Interviewer: The target is a DUF4926 domain-containing protein from Spirosoma telluris, possibly just one domain of it: MEKSLQLLDIVALLSELPDEKLSIGQVGTIVEELADNVYEVEFADSKGRTLTTCAVEAKDLLKLTHELAV

The starting binder is a nanobody, numbered sequentially along its chain: QVQLQESGGGLVQPGGSLRLSCAASGFISSIILMRWYRQAPGEEREFVAFIVIADGTTNYADSVKGRFTISRDNGKNTLYLQMNSLKPEDTAVYFCVAATDSLRESWGQGTQVTVSS

The predicted pose of the binder on its target:
Amino acid sequence: MEKSLQLLDIVALLSELPDEKLSIGQVGTIVEELADNVYEVEFADSKGRTLTTCAVEAKDLLKLTHELAV
Amino acid sequence: QVQLQESGGGLVQPGGSLRLSCAASGFISSIILMRWYRQAPGEEREFVAFIVIADGTTNYADSVKGRFTISRDNGKNTLYLQMNSLKPEDTAVYFCVAATDSLRESWGQGTQVTVSS
């Protein structure tokens, strides 16, 4: 049962990022660890054609996983 | 590929209720997140709610919190949006969107909700 974020984790955004034109629930991939609790995340638009890469704090990311702790 | 088919939209009076449905088909085991959003003519798209498939975690826009409920059935084939206490400002086309583990999004065609007397 781990909630730590790692390279290539799939995540959902938990806050609005209007300067990046990103909203809550958009899905991306962690492509770099920039610092403790700060990750570079690559988001695709709804058509998969335009990618936005930006720094996001860990508190604004939700790790998406197939495994549940029992 | 994932296909989404929305239903349940219509005309309703202020204060009324509607339940939207989104039936998913195809490679549905790849879906990791589903969400609703809406867009009125001439306005920007607005997030409404999402649900995480693996653990059922939900999130709501402040404008709908307490009035709308996102849910899905046990088979994971149908997403619902229960909309209560509807207001004229809820008038929009509502879209169902599914994100997969390959980071692709699949979109429904949208269903119109009109709140008017």

Where do they meet?

Designer: On a patch of target strands and loops. The binder's F50 in CDR2 lies against target L14, I24, G25 and L62, with framework F47 also on I24. CDR1 covers target G25 to V27, L64 and H66, while CDR3 reaches I10, V27 and S46. Every structure and binding outcome here is computed rather than measured.

Interviewer: What does L103G do in CDR3, where the leucine rests on target I10?

Designer: Predicted binding is stronger, and this mutant becomes the current lead. Glycine only grazes target V27 and A44, but binder D101 now meets target H66. Added flexibility may let the loop settle differently.

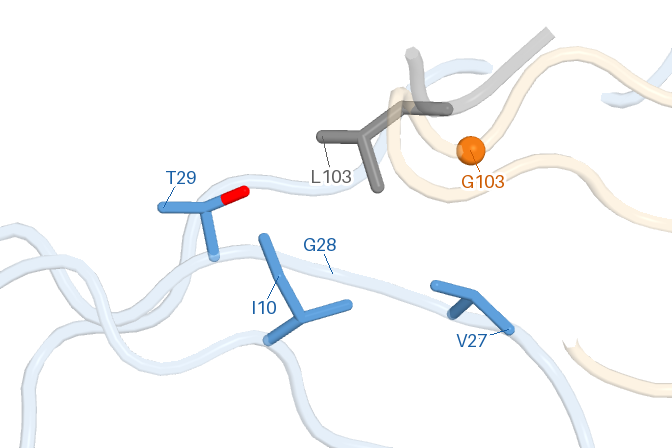
L103G near target I10, V27, G28 and T29, with the old side chain gray, the new one orange and target residues blue. Each close-up shows one of several predicted models, with close polar atoms joined by dashes; the text follows the consensus of the predictions, so the two can differ.

Interviewer: And R104T next door? That arginine has no lasting contact with the target.

Designer: Computed binding hardly moves, so the lead stays. Threonine finds no partner either, which probably explains the indifference.

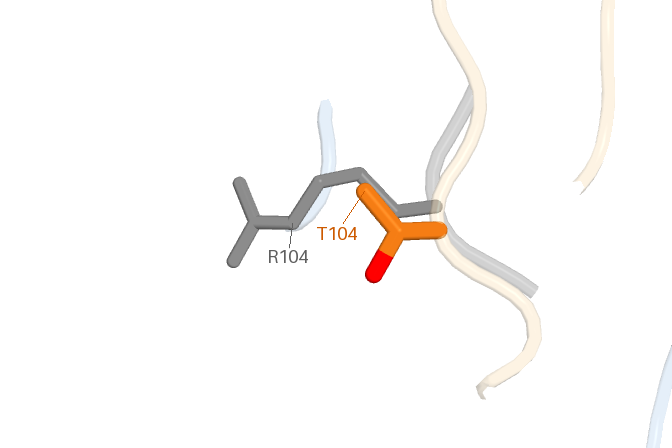
R104T, with no target residue close enough to be drawn.

Interviewer: What about E105R, reversing the charge of a CDR3 glutamate that lies against target S46?

Designer: It is predicted to weaken binding sharply, and no reliable pose emerges. A longer, positive side chain may be hard to accommodate in this lead, though there are no contacts to show why.

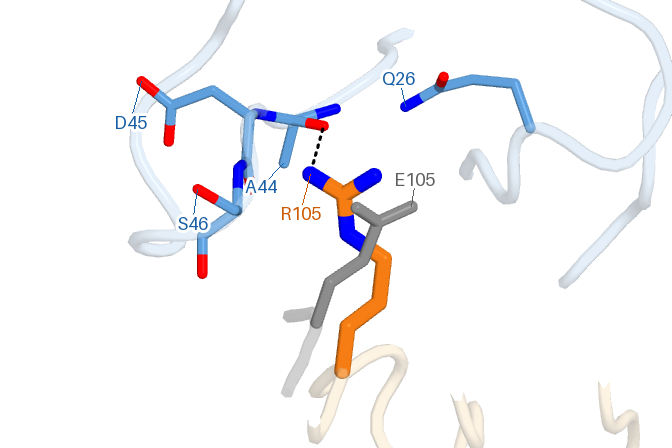
E105R beside target Q26, A44, D45 and S46.

Interviewer: Take D55N+G103L+E105R. D55 in CDR2 makes no regular contact, G103 grazes target V27 and A44, and E105 meets target S46.

Designer: Predicted binding is far weaker, again without a dependable pose. E105R is the suspect, since it does this alone, and the other mutations don't compensate.

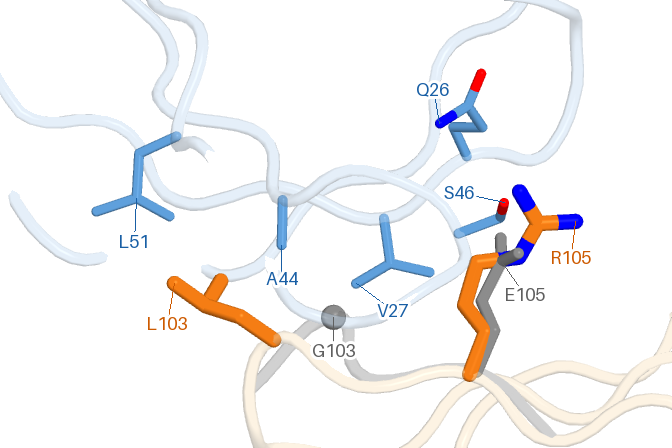
E105R and G103L laid onto the earlier design's pose, near target Q26, V27, A44 and S46.

Interviewer: How does A99P fare? This CDR3 alanine sits on target V27.

Designer: Computed binding goes down. Proline still touches target V27, and binder R104 gains contact with target G48, so the contacts don't explain it. Proline's ring may constrain the base of the loop awkwardly.

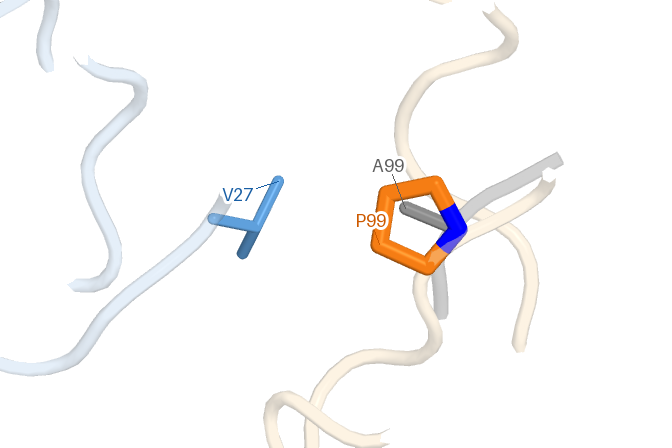
A99P next to target V27.

Interviewer: And G103L+R104T+E105R? The glycine skims target V27 and A44, the arginine is unengaged, and the glutamate touches target S46.

Designer: The predicted effect is strongly negative, with no trustworthy placement of the binder. E105R is the common factor in the large losses so far. The lead still carries only L103G.

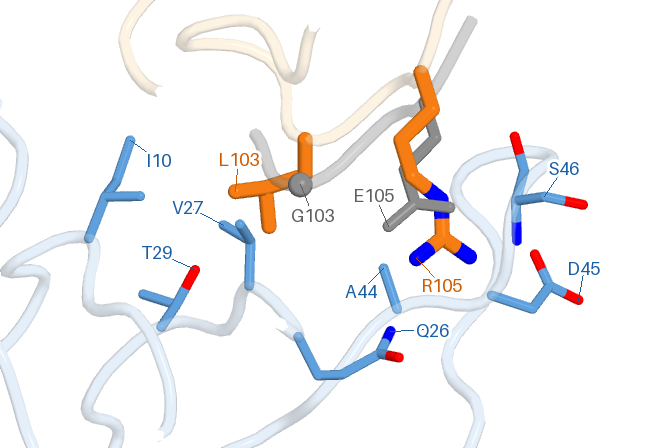
E105R and G103L with target I10, Q26, V27, A44 and S46.

Interviewer: Consider S29R+R35T+D101N. In CDR1, S29 brushes target H66, while R35 hydrogen-bonds to the target's G25 backbone and rests on its Q26. In CDR3, D101 lies against target H66 and hydrogen-bonds to it.

Designer: Computed binding goes up, and all three mutations enter the current lead. R29 bonds through its backbone to target H66, N101 keeps the aspartate's contacts, and T35 only skims target G25. Binder Y37 switches its hydrogen bond from target S23 to the Q26 backbone, binder E105 leaves target S46 for the V27 backbone, and binder I32 reaches target I10. Removing the bulky R35 may allow this rearrangement, but this mutant alone can't assign credit.

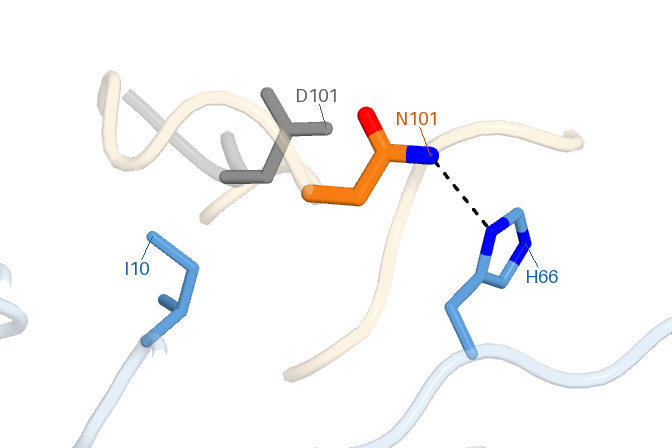
D101N near target I10 and H66.

Interviewer: What happens with L33W+A54Y+R104S? L33 in CDR1 sits on target G25 and L64, A54 in CDR2 grazes target T65, and R104 grazes target K47 and G48.

Designer: Predicted binding is much weaker, and the pose becomes uncertain. The large aromatic rings may crowd the surface around target G25 and L64, although no single mutation is isolated.

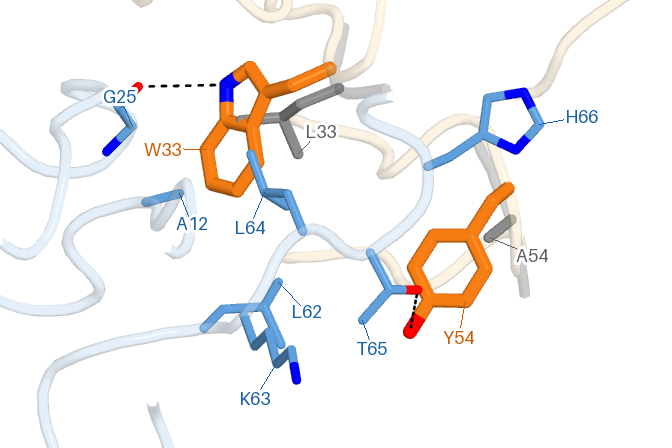
L33W and A54Y near target G25, L62, L64, T65 and H66.

Interviewer: And the reversions R29S+N101D? Both current residues hydrogen-bond to target H66, R29 through its backbone.

Designer: The predicted effect is neutral, and the lead is kept. S29 merely brushes target H66, while D101 preserves the bond. This mutant differs from the previous lead only by R35T, so that mutation probably supplied the earlier gain.

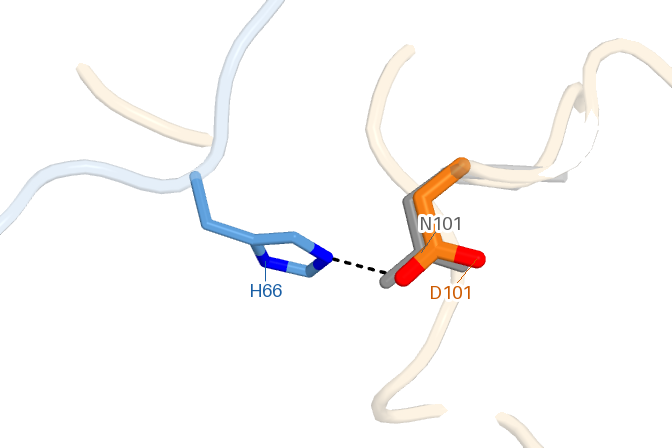
N101D beside target H66.

Interviewer: What does G103L do by itself, now that the glycine lightly touches target I10 and V27?

Designer: Computed binding stays about level, so it isn't adopted. Leucine settles on target I10 and A44, and binder E105 forms a backbone-to-backbone hydrogen bond with target S46. However, binder I32 loses contact with target H66, N101 loses its bond there, and Y37 loses its bond to target Q26. Gains and losses seem to cancel.

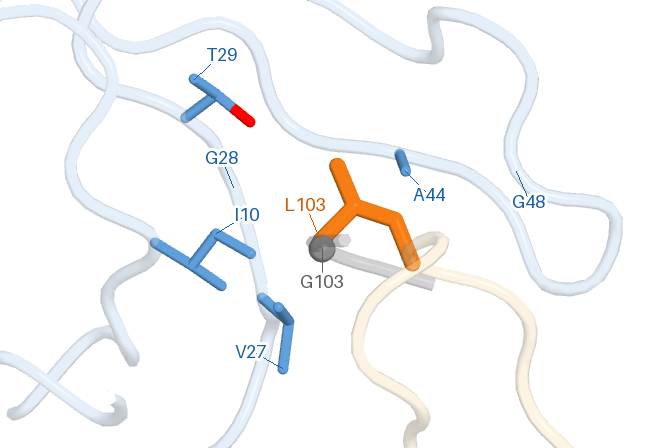
G103L among target I10, V27, G28, T29 and A44.

Interviewer: How about G103L+R104T? G103 skims target I10 and V27, and R104 skims target K47 and G48.

Designer: Predicted binding is essentially unchanged, as is the lead. Leucine again covers target I10 and A44, threonine meets target K47, and the backbone bond to target S46 appears. Binder contacts with target H66, Q26 and V27 are lost, suggesting another even trade.

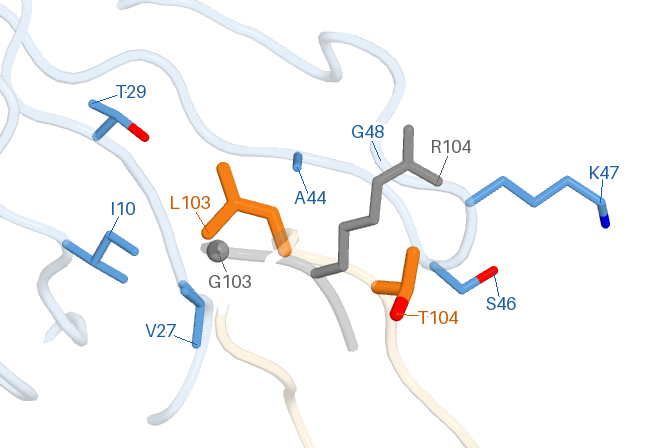
G103L and R104T near target I10, V27, A44, S46 and K47.

Interviewer: And G103L+E105R? The glycine has those same light contacts, and E105 hydrogen-bonds to the target's V27 backbone.

Designer: This pair is predicted to strengthen binding, and both mutations join the current lead. L103 nestles against target I10, V27, G28 and A44. R105 hydrogen-bonds to target Q26, lies along V27 and S46, and pairs backbones with S46. These apparently outweigh losing binder I32's contact with target I10 and the bonds from binder Y37 to target Q26 and from N101 to target H66.

Since G103L alone is neutral, the arginine seems to make the difference. The earlier R105 mutants all had R35, which also touches target Q26, so the two arginines may have crowded or repelled each other. That is an inference, as positions 29 and 101 differ too.

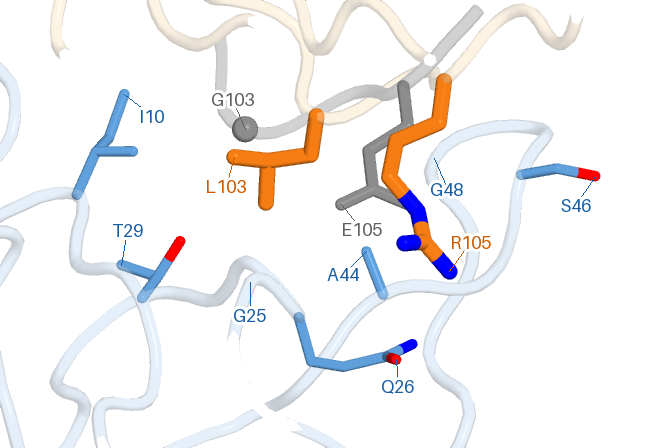
G103L and E105R with target I10, G25, Q26, A44 and S46.

Interviewer: What about S102R+R104T in CDR3? S102 brushes target G48, and R104 leans on target K47.

Designer: There is no appreciable change in predicted binding, so the lead holds. Each replacement repeats the old contact, suggesting that these side chains matter little.

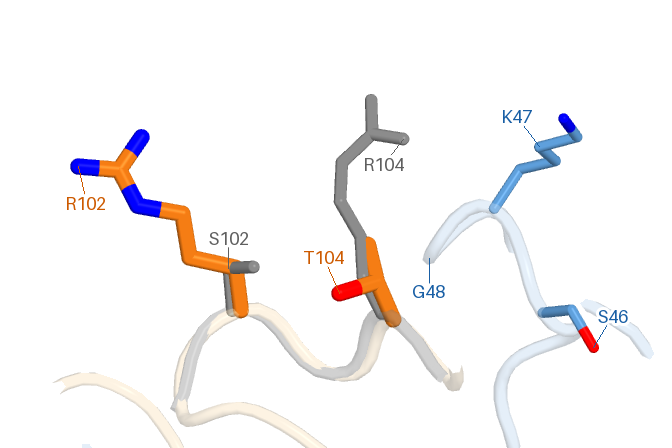
R104T and S102R near target S46, K47 and G48.

Interviewer: Take L33Q+A54T+L103Y. L33 rests on target G25 and L64, A54 just reaches target L64, and L103 covers target I10, V27, G28 and A44.

Designer: Computed binding goes down steeply. Q33 hydrogen-bonds to the target's G25 backbone but leaves L64, and T54 only grazes target H66 and L68. Y103 abandons the leucine's site for target L51 and a hydrogen bond to E42. Binder S102 gains target G28 and T29, but A99 loses target V27, R104 loses target K47, and R105 loses its backbone bond to target S46. The new polar contacts apparently can't replace the hydrophobic fit, though the blame can't be divided.

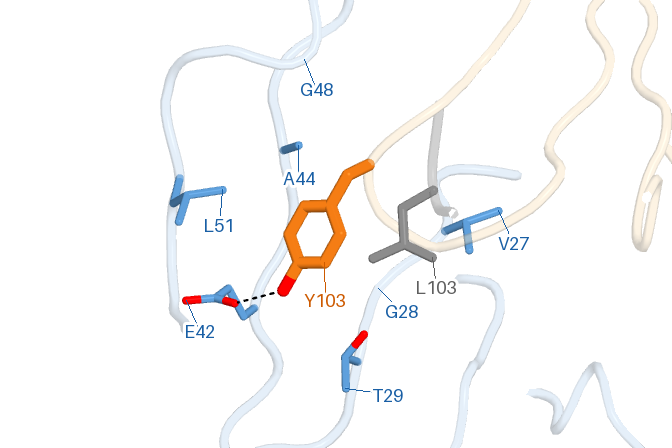
L103Y near target V27, G28, E42, A44 and L51.

Interviewer: And N101D+S102R? N101 now only skims target I10, and S102 skims target G48.

Designer: Predicted binding is much the same, and neither mutation is kept. The contacts stay just as faint, so the new charges probably sit too peripherally to matter.

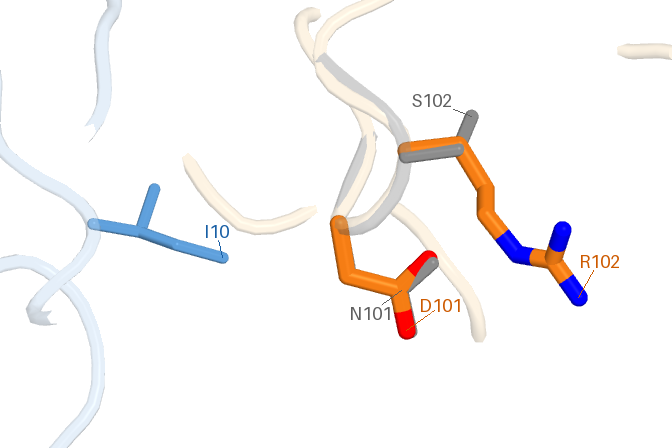
N101D and S102R near target I10.

Interviewer: What does F50S do in CDR2, where the ring lies against target L14, I24, G25 and L62?

Designer: The predicted effect is severely negative, leaving no credible pose. Small, polar serine presumably can't cover that hydrophobic patch. As a single mutation, it points directly to F50 as an anchor.

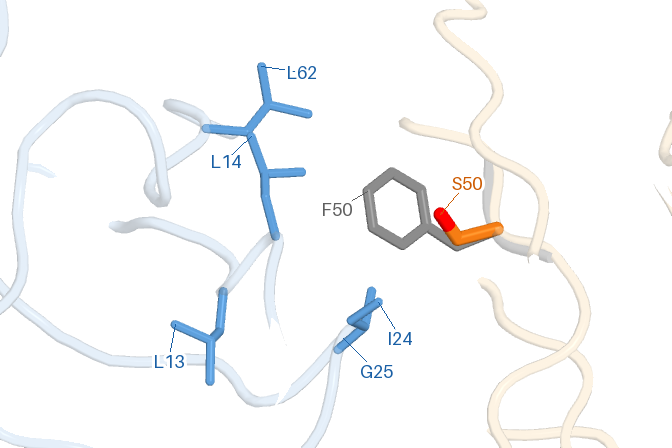
F50S laid onto the earlier design's pose, beside target L13, L14, I24, G25 and L62.

Interviewer: How does T35I+R104T fare? T35 has no consistent contact now, and R104 rests on target K47.

Designer: Computed binding barely shifts, and the lead stands. I35 reaches target G25, and T104 keeps target K47. Binder R105 adds a bond to the target's G25 backbone and closer contact with Q26, while binder F50 loses G25. Position 35 seems to accept either compact side chain.

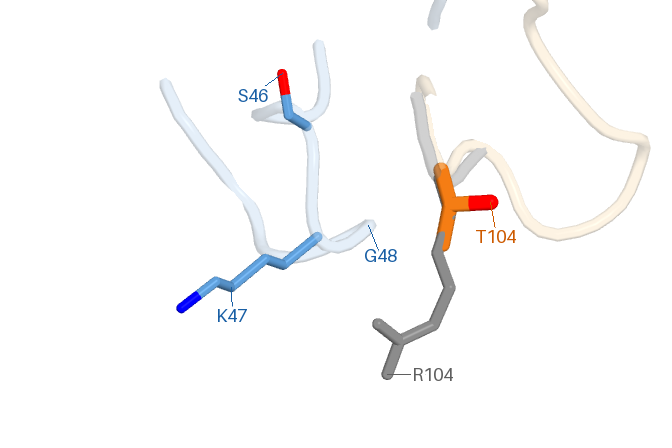
R104T beside target S46, K47 and G48.

Interviewer: Which design comes out best overall?

Designer: The one carrying S29R+R35T+D101N+E105R, with the original L103 restored: QVQLQESGGGLVQPGGSLRLSCAASGFIRSIILMTWYRQAPGEEREFVAFIVIADGTTNYADSVKGRFTISRDNGKNTLYLQMNSLKPEDTAVYFCVAATNSLRRSWGQGTQVTVSS

Its predicted binding is far stronger than the starting design's, though the modelled interface is only moderately confident.

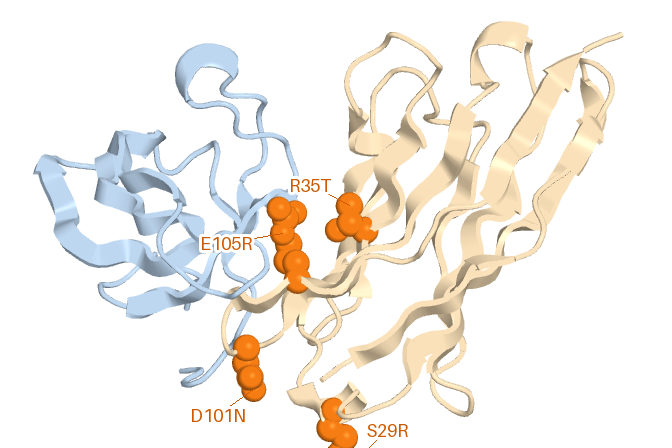
The whole final complex, with the target pale blue, the binder pale orange and side chains that differ from the start as orange spheres.

Interviewer: So what does this target want from a binder?

Designer: The predictions favor a hydrophobic core with hydrogen bonds beside it. The clearest need is a large nonpolar side chain at binder position 50, here phenylalanine, covering target L14, I24, G25 and L62. Around it, binder I32, L33 and V52 meet target L64, F47 meets target I24, and Y37 bonds to that residue's backbone, though none of these is tested alone.

In CDR3, they favor alanine over proline at 99, against target V27, and leucine at 103, against target I10, V27, G28 and A44, paired with arginine at 105 reaching target Q26 and S46. That arginine helps only in a background with a compact residue at 35. Binder positions 29, 101, 102 and 104 tolerate the alternatives tried.

They argue against serine at 50 and against combining R35 with R105. Bulky aromatic or polar replacements at 33 and 54, and tyrosine at 103, also look risky, although that evidence comes only from combined mutations.